Review of a minibinder against a Chitinimonas GNAT-family acetyltransferase

The starting design was a helical minibinder of 64 residues, modelled with its second helix lying against an acetyltransferase (GNAT) family protein from Chitinimonas. All structures and binding outcomes described here came from computation, and none was measured.

Target sequence: MQEQIQRIQPDQADVLRTLRLQGLEDAPEAFGRRYEEIAARPNRYWAEHVQHYATSQDSATFVLYRNSKPVGMAGAYLEGGRRDHAYICNMWVDPAFRRGGAGARLVDTANRWLAEQGVERINAWVVESNAPALSFYENLGFVREEHKRLMPGNPEVEEVLMVFDTALL

Starting binder: PDVKFFERLLKFVKKKNLASFTEFQELASYLVKNRPELSTEEIIKILKEDIPEMKEAIEEFLKR

Folding the sequences together gives this model.
């Protein structure tokens, strides 16, 4: 089984949409239960966002492939273009392909891309009650901080900040 | 487009803690930077059409 991780390309709007919807269907609480909102987005939205994620210095999406099939993704971005406000987001791998550390390699790819942008700290908001996700990020070298927030659009859910120091790369 | 107008819009909308804020910020920033031929009003229209769940927050800002 051949694995590749590559930055999304400008002609892959359908891949972006499919992976986003698959993640929302599989783990709705991790992604704010937003399936219907995301499914309703017009084709222009996907074309605009895939162009941005494929080419921008401020935002990227990386796609995990197995035998040329897209089966996972991770996003990385600089909020407001600021290198001190860098985030991992939309991390998802199809359950059938989670064995063997594919999620770790996706996050490592995103971390290295952010480090190339001059980032020193990489943030991830993780649902506080999601022990498997917290352990996953901790095993990668993320440290749980005391910062918490209410999940955007879902004020009954708390998220904790996990932070990675790019010096570890 | 009016760059400072969009900076104020994004600051206002961020306070709403809405699920689509990051996608909204990314689209607004992309359009302002890469579509200089578009007016402020045209970008607002695109934002409302492409991320319809943000329409109410945009309209609330416009009433200010």
């Amino acid at each position: 089984m051949q694995e590749q991780i590559q930055r999304i390309q400008p002609d892959q709007a359908d891949v972006l949409r499919t992976l986003r919807l698959q993640g929302l269907e599989d783990a709705p609480e991790a992604f704010g239960r937003r399936y219907e909102e995301i499914a309703a987005r017009p084709n222009r939205y996907w074309a605009e966002h895939v162009q941005h994620y494929a080419t921008s210095q401020d935002s990227a999406t990386f796609v995990l492939y197995r035998n040329s099939k897209p089966v996972g993704m991770a996003g990385a971005y600089l909020e407001g273009g600021r290198r001190d406000h860098a985030y991992i987001c939309n991390m998802w791998v199809d359950p059938a392909f989670r064995r063997g550390g594919a999620g770790a390699r996706l996050v490592d790819t995103a971390n290295r891309w952010l480090a190339e942008q001059g980032v020193e700290r990489i943030n991830a908001w993780v649902v506080e009650s999601n022990a498997p996700a917290l352990s996953f990020y901790e095993n990668l070298g993320f440290v749980r901080e005391e910062h918490k927030r209410l999940m955007p659009g879902n004020p009954e859910v708390e998220e904790v900040l996990m932070v990675f120091d790019t010096a570890l790369l | 487009p009016d760059v400072k107008f969009f900076e104020r819009l994004l600051k206002f909308v961020k306070k709403k803690n809405l699920a689509s804020f990051t996608e909204f910020q990314e689209l607004a920033s992309y359009l302002v930077k890469n579509r200089p031929e578009l007016s402020t009003e045209e970008i607002i229209k695109i934002l409302k059409e492409d991320i319809p769940e943000m329409k109410e927050a945009i309209e609330e800002f416009l009433k200010r």

From that helix, binder Glu23 formed salt bridges with target Arg20, Arg34 and Arg41, while binder Glu26, Leu27 and Tyr30 lay along target Glu48, His49, His52 and Tyr53. Binder Glu49, Asp50, Ile51 and Glu53 met the target around Arg41, Arg44 and Tyr45, and binder Asn17 reached the target loop at Gly153. Each round made replacements in the baseline, the best binder up to that point.

Round 1 tried Lys15→Gly and gave a large predicted loss. Lys15 had no stable contact with the target, yet the variant could not be placed reliably. The contacts did not explain this, though glycine may have destabilized the first helix.

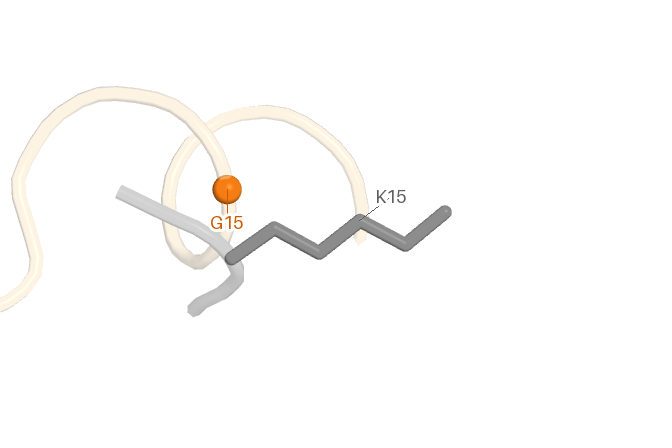
Lys15→Gly, with the old side chain gray and the new residue orange; target residues, blue in close-ups, are too distant to appear. The close-ups each come from a single predicted structure, whose polar contacts are dashed; the description keeps to bonds found in a majority of the models.

Round 2 combined Ser20→Tyr with Asp50→Asn, and predicted affinity fell sharply. Ser20 had hydrogen-bonded to target Arg34 and Arg41, and Asp50 had paired with target Arg44. No dependable pose remained. Crowding by the ring, removal of the charge, or both could have been responsible.

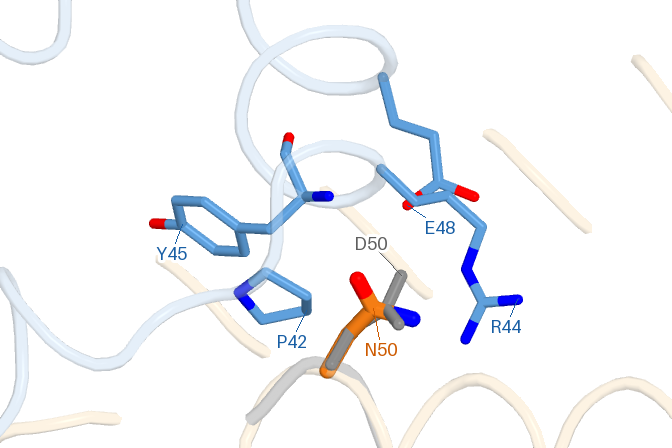
Asp50→Asn, overlaid on the earlier pose, with target Pro42, Arg44, Tyr45 and Glu48.

In round 3, the predicted effect of Gln25→Lys was negative. Where glutamine had only grazed target Glu79, lysine formed a salt bridge. However, binder Thr22, Glu23 and Glu26 lost contacts with target Tyr77, His49 and Ser59, respectively, so the bridge may have come at a cost to the helix's fit.

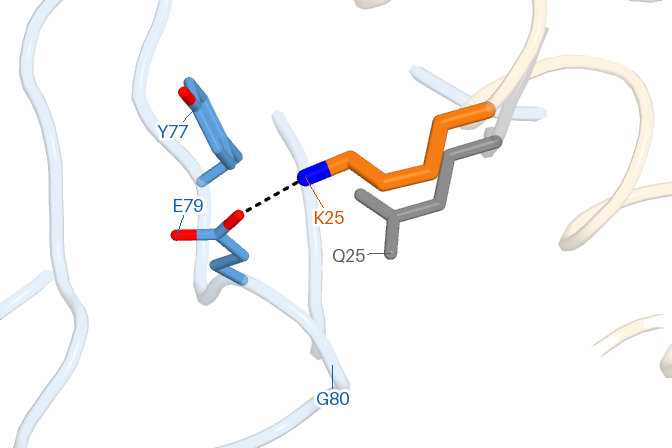
Gln25→Lys with target Tyr77, Glu79 and Gly80.

Glu26→Arg, in round 4, brought a large predicted loss. The glutamate had rested against target His52 and Tyr53 and hydrogen-bonded to target Tyr53 and Ser59. The longer, positive arginine probably could not reproduce those bonds, and the binder's placement became uncertain.

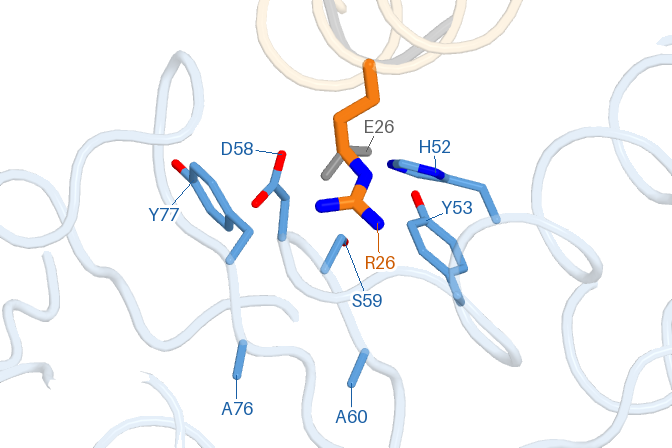
Glu26→Arg, overlaid on the earlier pose, with target residues including His52, Tyr53 and Ser59.

Predicted affinity fell steeply with Glu23→Tyr in round 5. A bulky neutral ring replaced the carboxylate held by target Arg20, Arg34 and Arg41, and no convincing complex emerged. That positive cluster likely favored an acid.

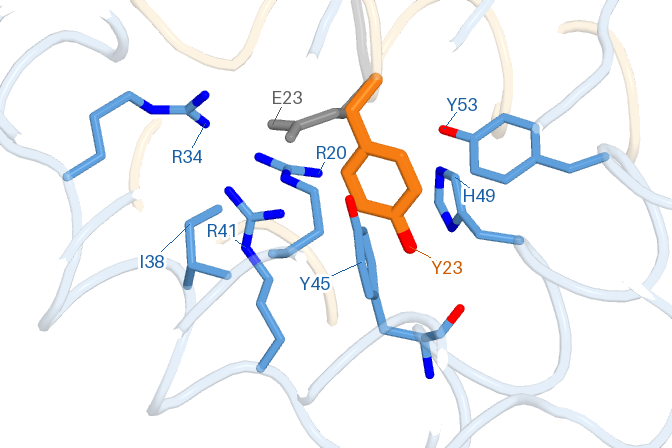
Glu23→Tyr, overlaid on the earlier pose, with target residues including Arg20, Arg34 and Arg41.

Round 6 introduced Glu49→Phe, with a strongly negative predicted effect. This third-helix glutamate had formed a salt bridge with target Arg44. Phenylalanine could not supply one, which may explain why the variant found no reliable position.

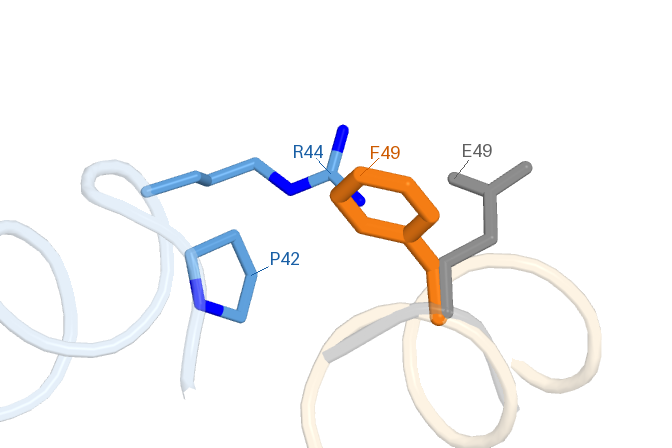
Glu49→Phe, overlaid on the earlier pose, with target Pro42 and Arg44.

Round 7 paired Glu23→Ala with Ile46→Trp for a large predicted loss. Alanine removed the acid facing the target's arginine cluster, while tryptophan added bulk where Ile46 had just brushed target Arg44 and Glu48. The pose was left unresolved. Losing the acid was a plausible cause, but the replacements were not separated.

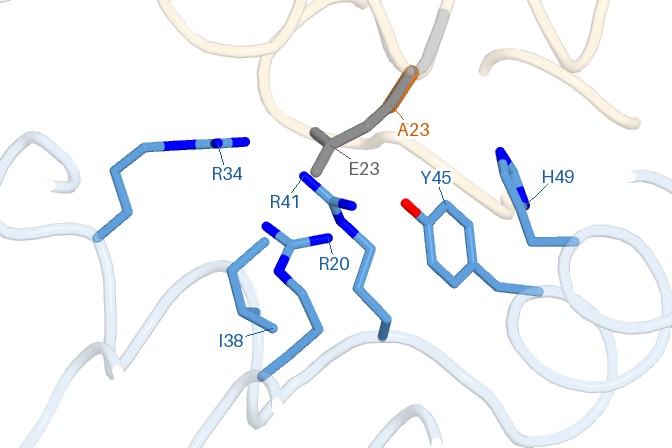
Glu23→Ala, overlaid on the earlier pose, with target residues including Arg20, Arg34 and Arg41.

Round 8 paired Ser29→Gln with Tyr30→Ile for a large predicted gain. Neither residue at position 29 kept contact with the target. Tyr30 had leaned on target His52 alone, whereas Ile30 fitted against target Glu48, His49 and His52. Binder Arg35 also gained a salt bridge to target Glu48, and binder Ile51 reached target Arg41. The smaller, branched side chain may have seated the helix better, although Gln29 could have helped by stabilizing it. The contacts lost in round 3 disappeared here too, suggesting they were dispensable. Both replacements entered the baseline.

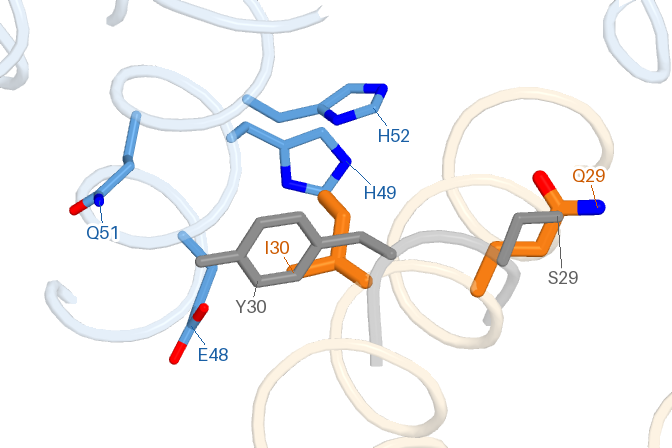
Tyr30→Ile and Ser29→Gln with target Glu48, His49, Gln51 and His52.

With Ile51→Asp in round 9, predicted affinity fell sharply. This loop residue traded packing against target Arg41 and Tyr45 for a salt bridge to that arginine, while binder Glu53 lost its own bridge to it. Nonpolar cover apparently mattered more here than another acid.

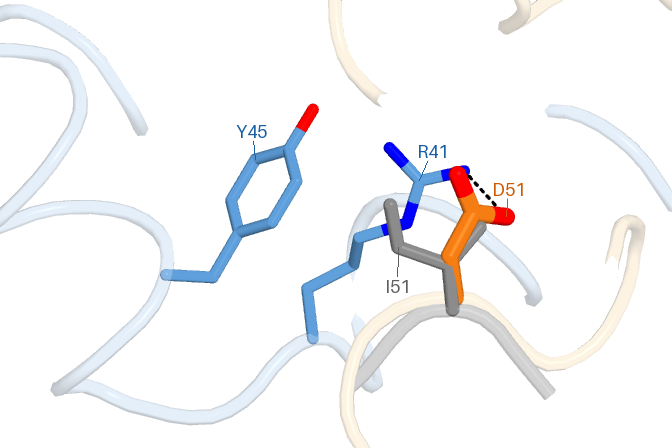
Ile51→Asp with target Arg41 and Tyr45.

Asn17→Leu and Glu53→Asn produced a predicted loss in round 10. Leu17 kept a backbone hydrogen bond with target Gly153 but lost asparagine's contacts with target Leu150 and Pro152. Asn53 avoided the like charge of target Glu37 but gave up the salt bridge to target Arg41. Either sacrifice could have accounted for the result.

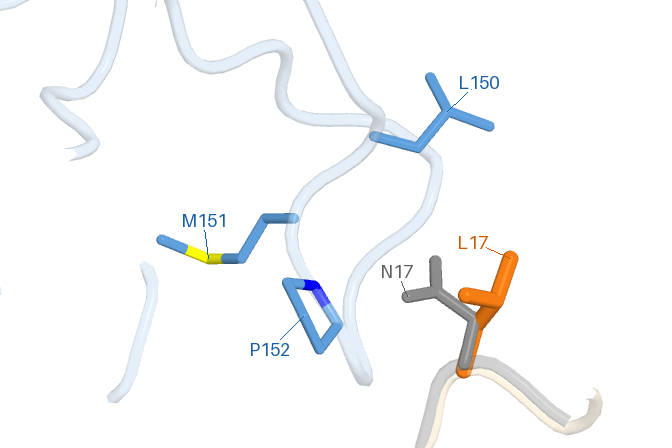
Asn17→Leu with target Leu150, Met151 and Pro152.

Round 11 made the replacement Glu23→Asp, and predicted affinity rose. The shorter acid kept salt bridges to target Arg34 and Arg41 but no longer engaged target Arg20 or Tyr45. Binder Leu27 now lay against that tyrosine. Keeping the charge on a shorter side chain may have let the helix settle more comfortably. Asp23 was carried forward.

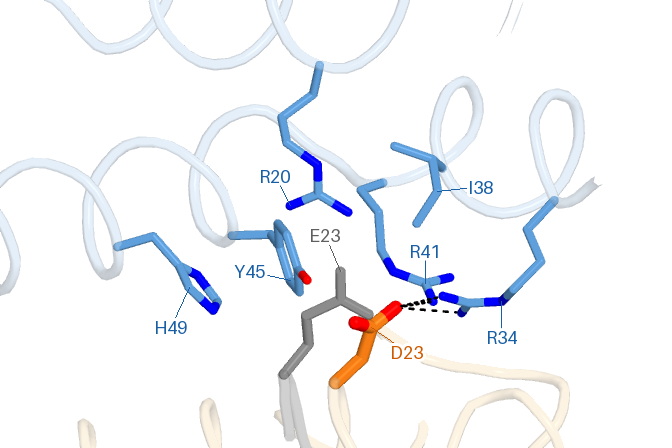
Glu23→Asp with target residues including Arg20, Arg34, Arg41 and Tyr45.

The predicted effect of Ala19→Lys in round 12 was strongly negative. The loop alanine had sat at the fringe of target Arg34, Pro152 and Gly153. With lysine the binder shifted, and the new side chain merely skimmed target Glu48. A long, positive residue was probably unwelcome beside the arginine.

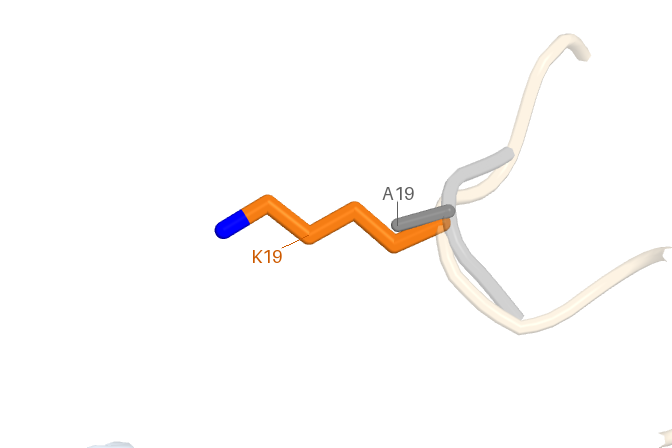
Ala19→Lys, with the old binder overlaid on the new pose and no target residue near enough to draw.

Round 13 tested Ala19→Pro with Arg35→His and left predicted affinity essentially unchanged. Proline rested on target Gly153, and histidine replaced the salt bridge to target Glu48 with a hydrogen bond. Binder Ser20 and Asp23 lost their bonds to target Arg34, while the serine gained one to target Arg41. These exchanges seemed to cancel, and the baseline stood.

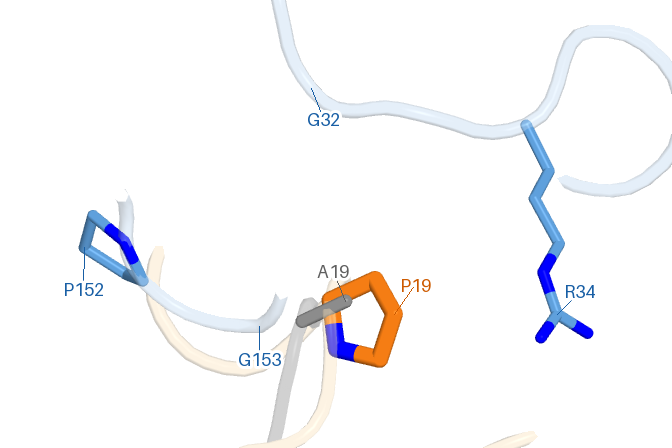
Ala19→Pro with target Gly32, Arg34, Pro152 and Gly153.

In round 14, Gln25→Lys and Leu27→Tyr had a positive predicted effect. Lys25 again bridged to target Glu79. Tyr27 kept leucine's contacts with target Tyr45 and His49 and extended to target Glu48, while binder Asp23 switched from target Arg34 to Arg33. Since Lys25 alone had been unfavorable, the broader aromatic surface was a tempting explanation, but the baseline had changed since round 3 and Tyr27 was never isolated. Both replacements were kept.

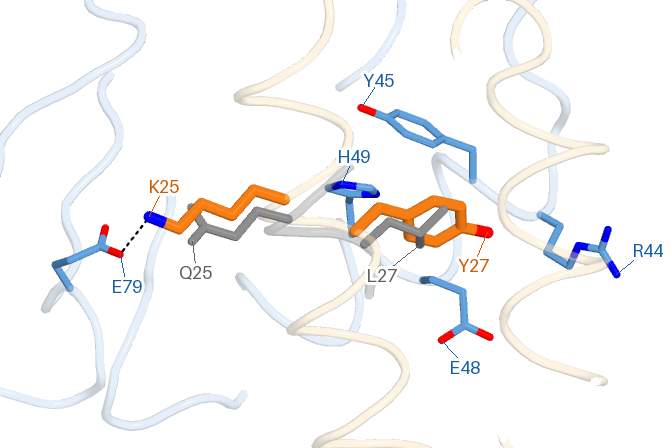
Leu27→Tyr and Gln25→Lys with target Arg44, Tyr45, Glu48, His49 and Glu79.

Ile30→Arg with Arg35→Glu gave a large predicted loss in round 15. The first put a long, charged residue into isoleucine's seat on target Glu48, His49 and His52, and the second reversed the charge that had paired with that glutamate. Either could have left the binder without a well-defined pose.

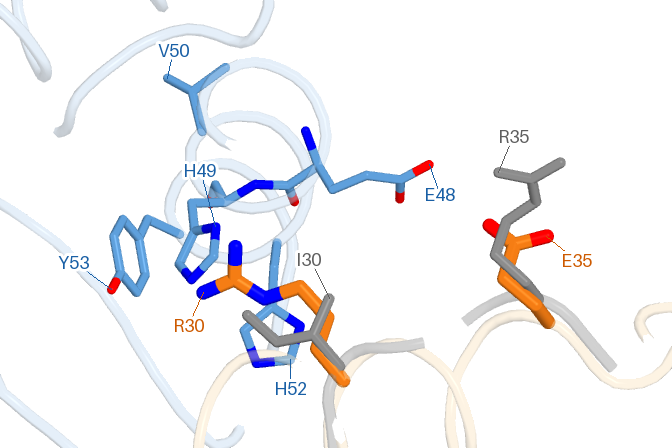
Ile30→Arg and Arg35→Glu, overlaid on the earlier pose, with target residues including Glu48, His49 and His52.

Round 16 brought Asn17→Asp and Thr22→Pro, whose predicted effect was neutral. Asp17 preserved hydrogen bonding to the backbone of target Gly153, and Pro22 met target Pro152 more fully than threonine had. Binder Ser20 lost its bond to target Arg41, perhaps offsetting this. Neither replacement was retained.

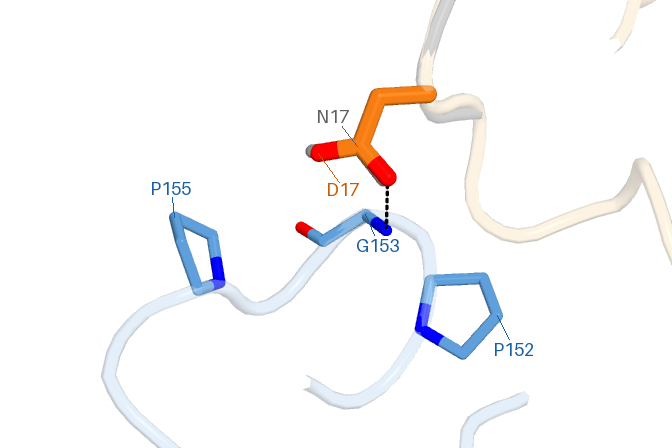
Asn17→Asp with target Pro152, Gly153 and Pro155.

After Ile30→Val and Glu53→Gly in round 17, predicted affinity fell a long way. The binder adopted another pose, in which Val30 had no lasting target contact and Gly53 lacked the bridge to target Arg41. Reduced packing, lost charge and a more flexible fourth helix were all possible causes.

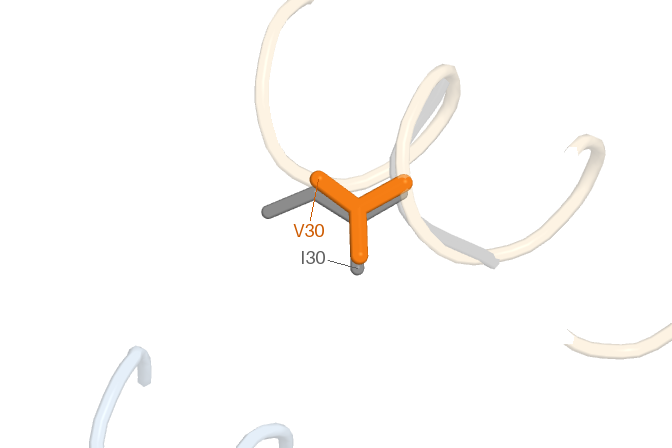
Ile30→Val, with the old binder overlaid on the new pose and no target residue near enough to draw.

Thr22→Asn, in round 18, made no appreciable difference to predicted affinity. Both residues only grazed target Pro152, consistent with a peripheral position, and binder Ser20 lost a hydrogen bond to target Glu37 at little apparent cost. The baseline kept Thr22.

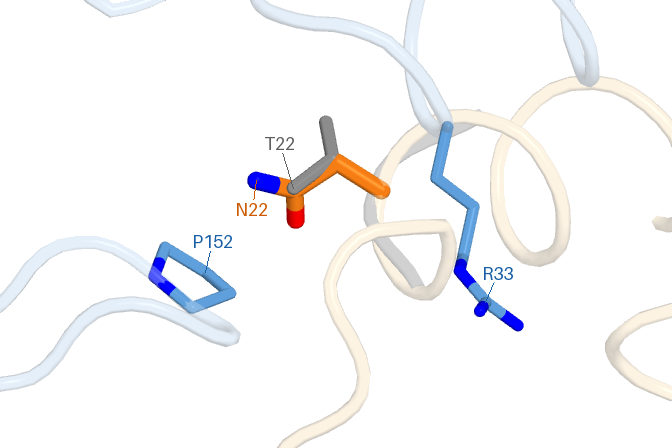
Thr22→Asn with target Arg33 and Pro152.

The best design was therefore the one from round 14, carrying Glu23→Asp, Gln25→Lys, Leu27→Tyr, Ser29→Gln and Tyr30→Ile. It showed a large predicted gain over the start, with a confidently modelled interface.

Final binder: PDVKFFERLLKFVKKKNLASFTDFKEYAQILVKNRPELSTEEIIKILKEDIPEMKEAIEEFLKR

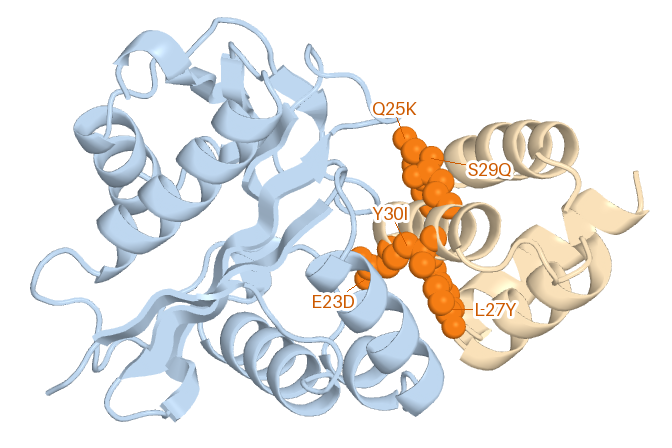
The final complex, with the target pale blue, the binder pale orange and side chains changed from the start as orange spheres.

Overall, the predictions favored acids facing the target's arginines. Binder position 23 did best with aspartate, near target Arg33 and Arg41, and binder Glu49 paired with target Arg44. Binder Asp50 and Glu53 fitted the same pattern, though they were changed only alongside other residues. Along the target helix from Tyr45 to Tyr53, the favored binder offered a hydrogen-bonding Glu26, an aromatic Tyr27 and nonpolar isoleucines at 30 and 51. Its interfacial positive charges faced acids, with binder Lys25, Lys33 and Arg35 meeting target Glu79, Asp58 and Glu48, respectively.

Binder position 22 tolerated change. The predictions disfavored neutral replacements at 23 or 49, long positive side chains at 19 or 26, glycine at 15, and the paired replacements that displaced Ile30. A new salt bridge was not enough by itself for a predicted gain, least of all when it cost the nonpolar packing against target Tyr45.